A tryptophan on a β-strand lies amid the binding site on ribosomal silencing factor RsfS from Flavobacteriales. Around it, the target presents aliphatic side chains, a glycine-rich stretch and a helical segment bearing histidine and tyrosine. All structures and binding effects described here are computed, and none has been measured.

The target sequence is: MNPITPPPTEALTQAIVEGLDSLKAHDIVSLDLRPLTHAIASTFVIASGTSRTQVEALARSVEATTTTTLNERPWGVHGLRGGEWVILDYSDVVVHIFHDESRAHYALEELWGDAPAQHHKAQENA

The starting design, a 65-residue minibinder with three helices, is: MTKDEKRMEKFIGLIRKYVKDLKANPNPTDDDYSVLYFLIRMLAPFMDPEGAKIAEELIEEALSR

Predicted starting complex, target first:
């Protein structure tokens, strides 16, 4: 545990989940990639929205929540206007917010099926 | 093949699917390409010279309408 550091990955992940949960994202999963060789990030957070408008709103809620609670902003945001697959790049944590059909279509999380996973239920976060 | 090599092949396959969807889109936006470039950047830790060539081919294919 580092005494003087940016917020740990767990704190950032929790703030992201709070932002997703506040606007009713579903199937929120965090994948711990650190045990895997050639990890591209420490953590993926993956969630779904039921419409392109909700996906855009979820992304904005995440950014607002991490800014307000941790003063953390993403290095990049991709796909926001499309609302099919939005990526918020926090470097160590990458957030993937999908419209339902796009999540099933690309099946990103199946690539990481051997990663430790935590499923975040709305009731547990509320 | 190792787990990492299998995962990289599946990830390339996912990116090829995204490129196919981009090419099928009659009105792609800068945001759609921004997602592609990020996905290709995420390949970088797996890249050897052949992987780098595959990445360049995927970008070229996506830009060829």
């Amino acid at each position: 545990m580092n005494p003087i550091t940016p917020p740990p990955t767990e704190a950032l992940t929790q703030a992201i989940v709070e932002g997703l949960d506040s606007l009713k994202a579903h199937d929120i999963v965090s994948l711990d990639l650190r045990p895997l060789t050639h990890a591209i990030a420490s953590t993926f957070v993956i969630a779904s929205g039921t419409s392109r408008t909700q996906v855009e709103a979820l992304a904005r809620s995440v950014e607002a929540t991490t800014t307000t609670t941790l003063n953390e902003r993403p290095w990049g945001v991709h796909g926001l206007r499309g609302g099919e697959w939005v990526i918020l790049d926090y470097s160590d944590v990458v957030v993937h917010i999908f419209h339902d059909e796009s999540r099933a279509h690309y099946a990103l999380e199946e690539l990481w099926g051997d990663a430790p996973a935590q499923h975040h239920k709305a009731q547990e976060n509320a | 093949m190792t787990k990492d090599e299998k995962r990289m092949e599946k990830f390339i396959g996912l990116i090829r699917k995204y490129v196919k969807d981009l090419k099928a889109n009659p009105n792609p936006t800068d945001d759609d390409y921004s997602v592609l470039y990020f996905l290709i950047r995420m390949l970088a830790p797996f890249m050897d010279p052949e992987g780098a060539k595959i990445a360049e081919e995927l970008i070229e294919e996506a830009l060829s309408r």

In the starting model, that tryptophan, W85, is covered by binder residues L14 and Y18 from helix 1 and V35 and L39 from helix 2. Helix 1 also runs along target H105, Y106, L111 and D114. Helix 2 reaches from target G79 and R81, across the strands, to the loop holding H38 and I40. Each candidate is made from the best design so far, the incumbent, and compared with it.

Candidate 1, D21V+D31Q+L39F, is predicted to bind far worse than the starting design. Valine at binder position 21 cannot make the aspartate's hydrogen bonds to target H105 and Y106. On helix 2, Q31 bonds to the target backbone at G79 and L80, whereas D31 bonds at R81. F39 stays against target W85 and adds I87. The lost polar contacts are a plausible cause, although the three mutations cannot be judged separately. The starting design stays.

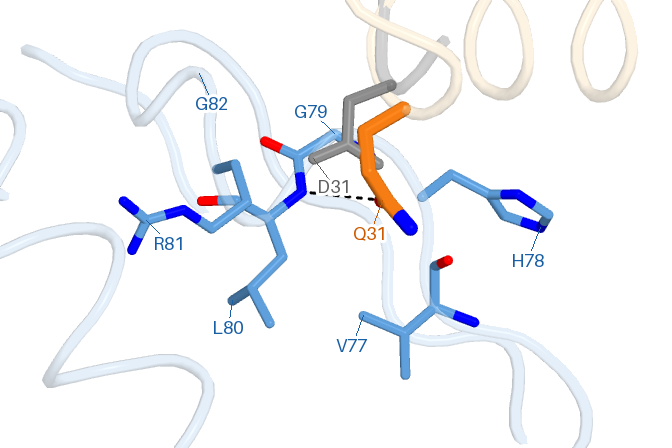
D31Q is shown beside target V77 through G82, with the old side chain gray, the new one orange and the target's residues blue. In every panel, a dashed line is a polar contact in that particular model; the text counts only contacts that most of the models share.

Candidate 2, A55L, is predicted to boost binding. Position 55 lies on binder helix 3, where neither alanine nor leucine keeps up any contact with the target. Elsewhere, binder D31 stops resting against target R81, which hardly explains a gain. The larger side chain may improve the binder's own packing, but that is conjecture. A55L is carried forward in the new incumbent.

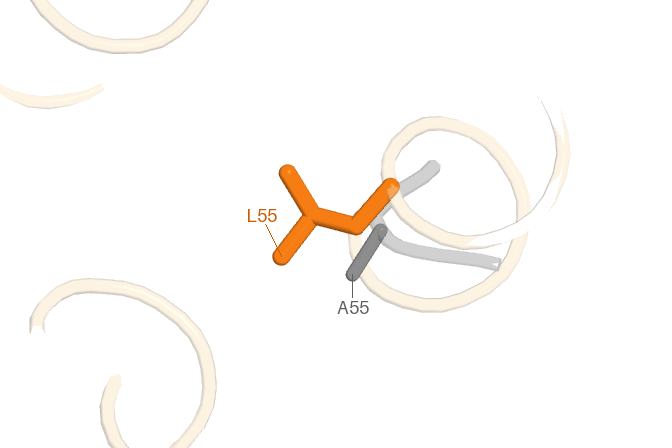
A55L is shown on the binder, with no target residue near enough to draw.

Candidate 3, F46Y, leaves predicted binding essentially unchanged. Either ring at this helix 2 position lies against target H38 and I40, and the tyrosine adds a hydrogen bond to the backbone of A39. Binder F11 also picks up target I40, and binder D31 regains its packing with R81. The new bond may only repay the cost of taking a hydroxyl out of water. The incumbent keeps F46.

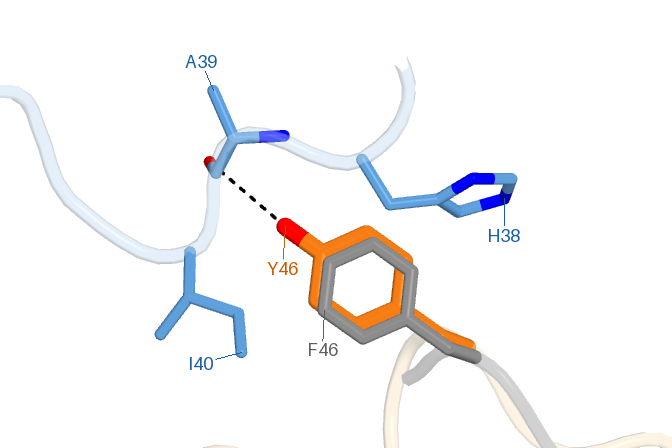
F46Y is shown next to target H38, A39 and I40.

Candidate 4, E50A, is predicted to bind about as well as the incumbent. It removes a negative charge from binder helix 3, at a position that has no lasting contact with the target before or after. That charge appears to matter little to the interface, and the mutation is not kept.

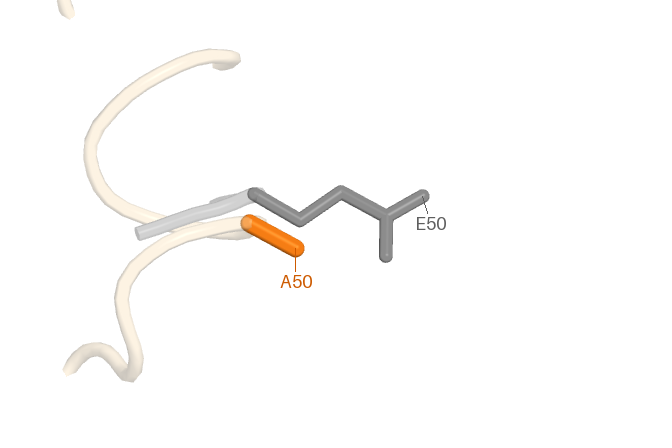
E50A is shown with no target residue within drawing distance.

Candidate 5, R7S+S34Y+F38H, is predicted to diminish binding sharply. Binder R7, on helix 1, forms a salt bridge with target D114, bonds to the backbone of L111 and lies along L111 and W112. The short serine loses all of this. On helix 2, Y34 leans on target H78 in place of the serine's hydrogen bond, while H38 keeps target I87 and D89 but loses the phenylalanine's contacts with H78 and V94. Any of these losses could contribute, and the set is dropped.

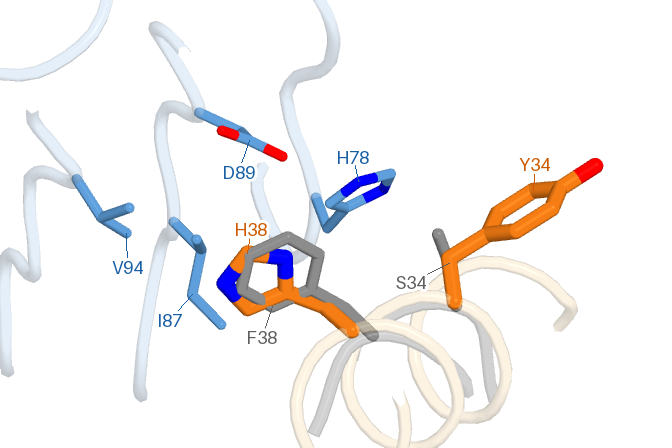
F38H and S34Y are shown with target H78, I87, D89 and V94.

Candidate 6, T29A, makes no appreciable difference to predicted binding. The residue sits in the binder loop before helix 2, and neither side chain engages the target consistently. Nearby, binder D31 gains a main-chain hydrogen bond with target G79 and packing against R81, and binder S34 settles against target H78. These adjustments bring no evident benefit, so T29 stays.

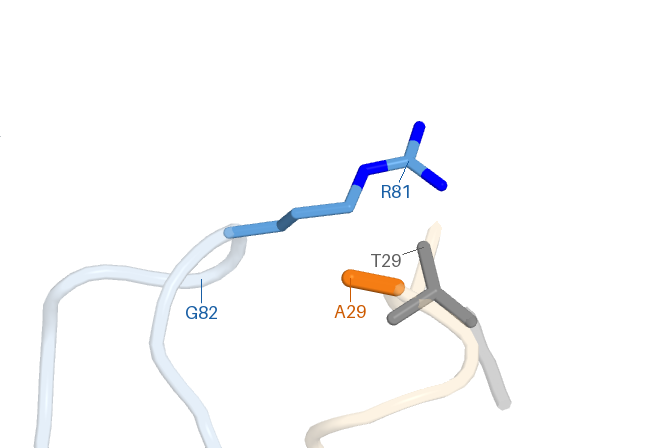
T29A is shown near target R81 and G82.

Candidate 7, Y18A+D31N+M42L, is predicted to bind much worse. Alanine removes the binder ring that covers target W85 and Y106. N31 still meets target G79, but lacks the hydrogen bonds that the incumbent's D31 makes to the backbone of G79, L80 and R81. Further along helix 2, L42 keeps target F44 and loses I40. Both lost hydrophobic cover and lost backbone bonding probably count, in unknown proportions. The incumbent is unchanged.

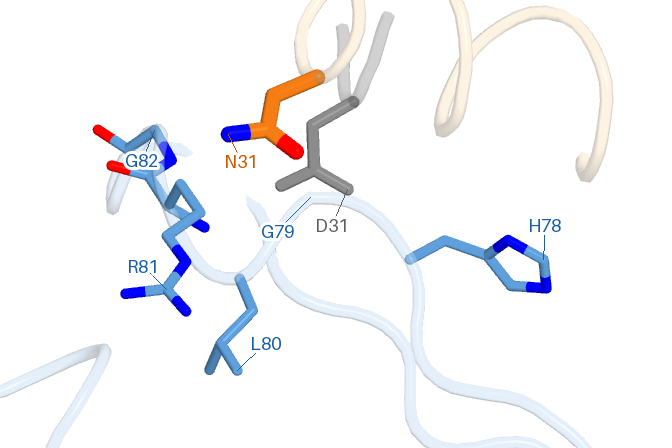
D31N is shown alongside target H78, G79, L80, R81 and G82.

Candidate 8, F46S, is predicted to bind on a par with the incumbent. Serine gives up the ring's packing against target H38 and I40 and only grazes A39. Together with the earlier tyrosine result, this suggests that binder position 46 contributes little in the present design. The mutation is set aside.

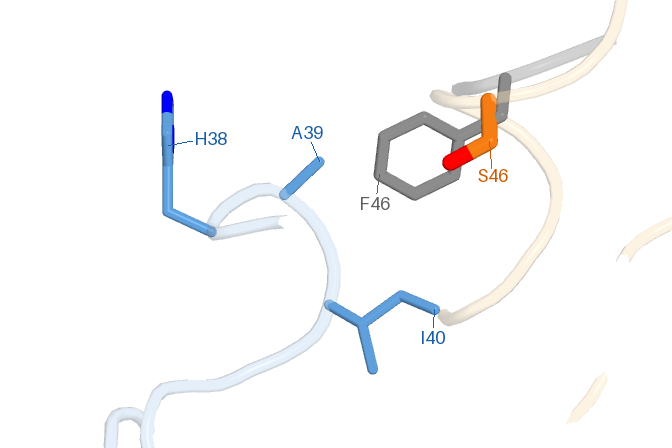
F46S is shown beside target H38, A39 and I40.

Candidate 9, D4L, has a neutral predicted effect on binding. Near the start of binder helix 1, the incumbent's aspartate just brushes target T37 and H38, whereas leucine rests against H38. A nonpolar contact at this edge of the site may bury too little surface to matter. D4 is retained.

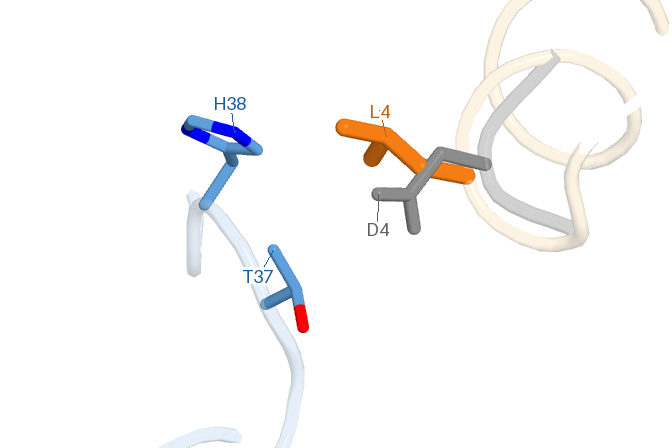
D4L is shown with target T37 and H38.

Candidate 10, R7Y+L14F+D31S, is predicted to diminish binding greatly. Binder Y7 touches target L36 and W112, but replaces the salt bridge to D114 with a hydrogen bond and loses the bond to the L111 backbone. F14 meets the same target residues as the leucine: W85, Y106, L108 and L111. S31 bonds to the target backbone at G82 instead of G79 through R81. Binder K17 also loses its packing with target H105 and Y106, and binder D21 its bond to Y106, so the bulkier rings may displace helix 1. None of these mutations is kept.

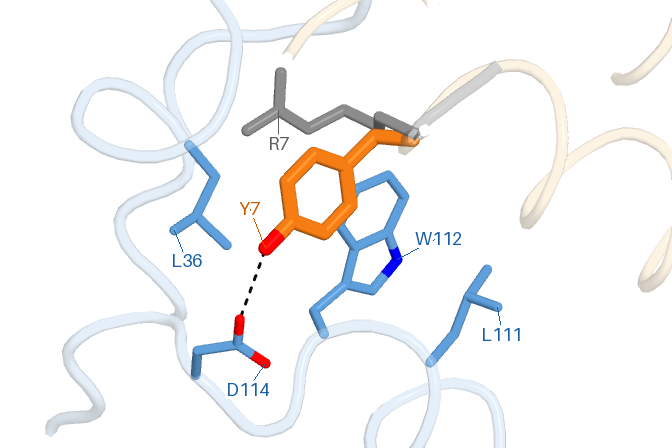
R7Y is shown with target L36, L111, W112 and D114, with the old binder laid onto the new pose.

Candidate 11, D31L, is predicted to bind worse. Leucine is close to aspartate in size, but its side chain cannot hydrogen-bond, and it only skims target G79, L80 and R81. With position 31 changed alone, the result points to the value of those backbone bonds. A carboxylate generally suits the exposed amide groups at the start of a helical turn, which is probably its role here. D31 stays.

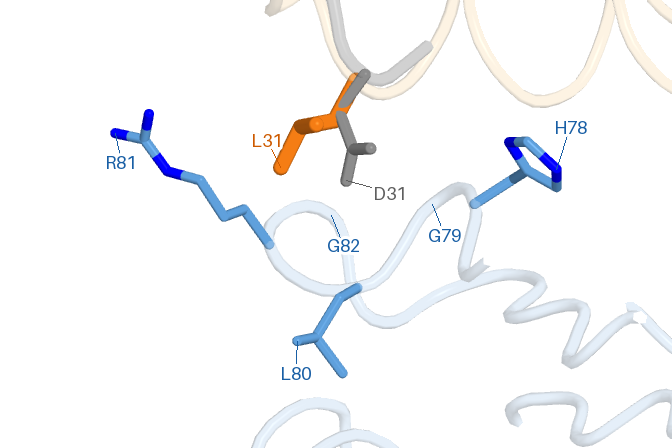
D31L is shown against the target stretch from H78 to G82.

Candidate 12, K10M, is predicted to neither boost nor diminish binding noticeably. Both side chains reach from binder helix 1 to target L111. The contact presumably uses the lysine's hydrocarbon stem, which methionine can mimic without the charge. The incumbent keeps K10.

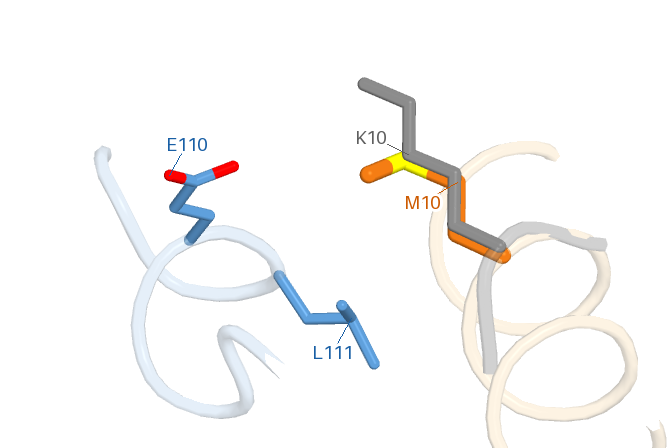
K10M is shown next to target E110 and L111.

Candidate 13, F11M+K17A+I59V, is predicted to bind better. On binder helix 1, the flexible M11 touches both L111 and W112 of the target, where phenylalanine meets only L111. A17 keeps contact with target Y106 but gives up the lysine's packing and backbone bond at H105. Position 59, on helix 3, stays clear of the interface. Elsewhere, binder F46 gains target A39 and W112, while binder R7 and K10 lose packing against L111, and binder L14 against Y106. A better fit around W112 may outweigh the losses, though no single mutation can be credited. All three join A55L in the new incumbent.

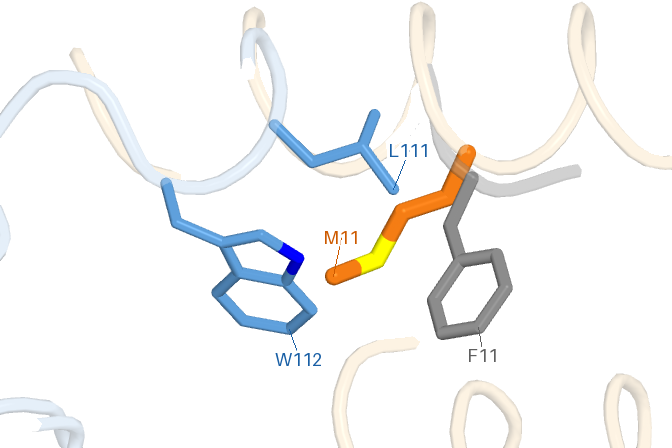
F11M is shown with target L111 and W112.

Candidate 14, T29A+S34G+F46Y, is predicted to diminish binding relative to that incumbent. Binder A29 makes only a glancing contact with target R81, and G34 loses the hydrogen bond to target H78. Y46 keeps target H38 and bonds to the backbone of T37, but leaves A39 and W112. Binder F38 also loses its contacts with target H78 and D89, suggesting that helix 2 sits less snugly. The set is rejected.

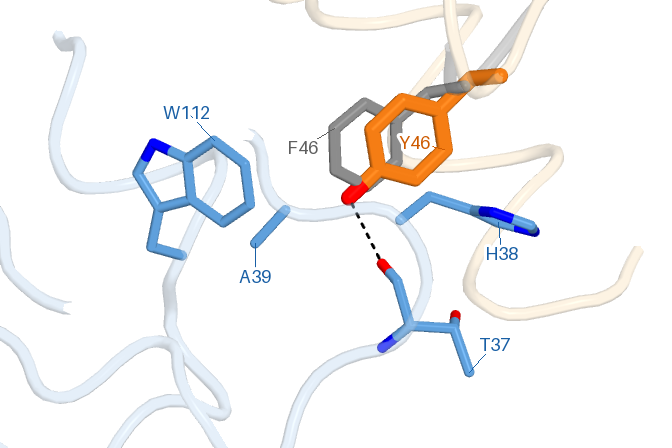
F46Y is shown among target T37, H38, A39 and W112.

Candidate 15, D21T+D31T+L43V, is predicted to bind worse. Each threonine does only part of the aspartate's job. Binder T21 bonds to target Y106 but not H105, and T31 bonds to the target backbone at G79 and L80 but not R81. On helix 2, V43 loses the leucine's faint contact with target L111 and W112, and binder F46 comes off W112 too. New contacts from binder D4 and M8 around target T37 and H38 apparently do not compensate. The incumbent stands.

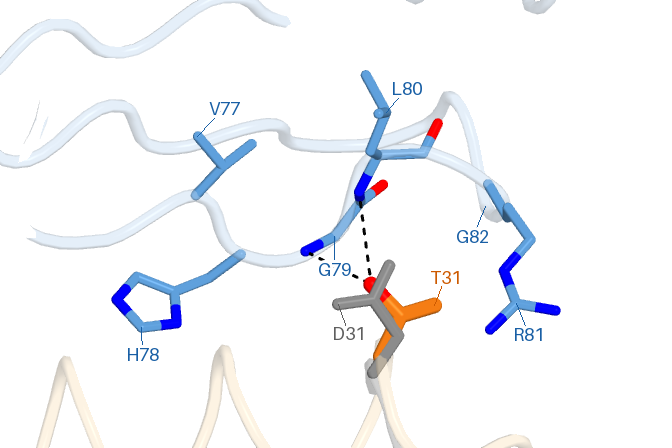
D31T is shown beside target V77 through G82.

Candidate 16, F46Y alone on the current incumbent, is predicted to diminish binding. The binder's tyrosine stays against target H38 and W112, adds a hydrogen bond to W112 and loses A39, while binder M42 gains W112. These contacts do not readily explain the decline. The same mutation is neutral in candidate 3, so the hydroxyl may be harder to accommodate now that the ring lies against W112. F46 is kept.

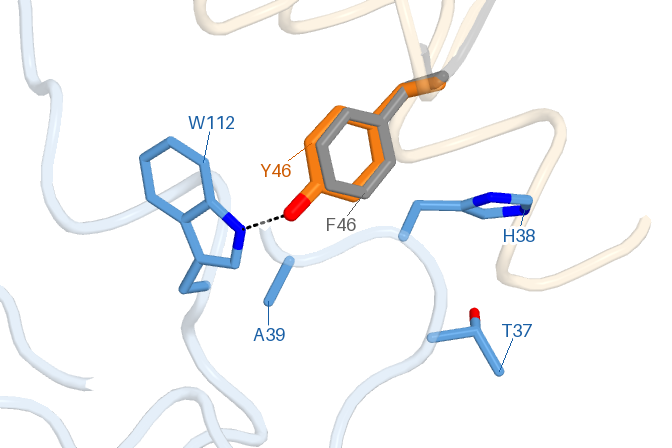
F46Y is shown with target T37, H38, A39 and W112 around it.

Candidate 17, S34G, is predicted to bind worse. Without the serine hydroxyl, the binder loses its hydrogen bond to target H78 and scarcely reaches that residue from this position. The missing bond is a likely cause, although glycine may also loosen helix 2. S34 stays.

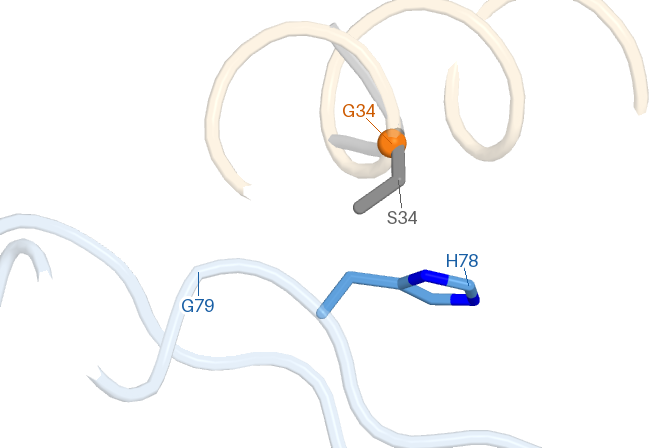
S34G is shown near target H78 and G79.

The best design overall is candidate 13, which carries F11M+K17A+A55L+I59V. It is predicted to bind far better than the starting design, and its interface is modelled with confidence.

Its sequence is: MTKDEKRMEKMIGLIRAYVKDLKANPNPTDDDYSVLYFLIRMLAPFMDPEGAKILEELVEEALSR

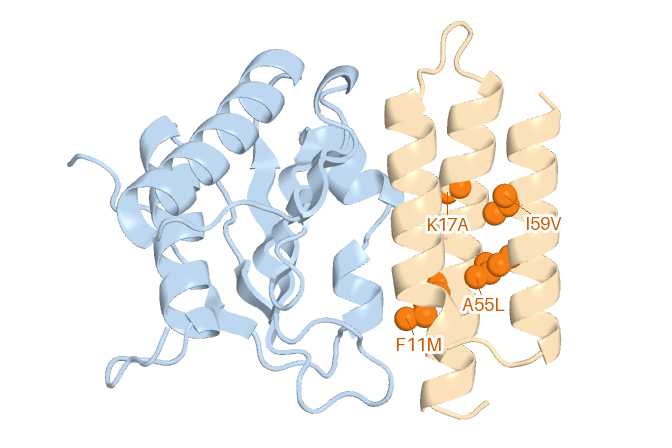
The whole final complex is shown with the target pale blue, the binder pale orange and the side chains that differ from the start as orange spheres.

The predictions favor a binder with a hydrophobic center across two helices. Binder L14, Y18 and L39 cover target W85, F38 lies over target H78, I87, D89 and V94, and M42 meets target F44. These roles rest on modelled contacts, since the positions are changed only in combinations. Near target W112, the favored design has a flexible methionine at 11 and a phenylalanine at 46. It also has a small residue at 17 and, away from the interface, leucine at 55 and valine at 59. Of its mutations, only A55L is shown to help the prediction on its own.

Around that center, the predictions favor specific polar partners. The clearest cases are an aspartate at binder position 31, facing the target backbone from G79 to R81, and a serine at 34, facing target H78. Combined mutations also support an arginine at 7 for target D114 and the L111 backbone, and an aspartate at 21 for target H105 and Y106. The changes to avoid are a nonpolar residue at 31, glycine at 34, tyrosine at 46 once that ring meets W112, and combinations that strip away these polar bonds or the aromatic cover. The substitutions tried singly at binder positions 4, 10, 29 and 50 offer no predicted gain.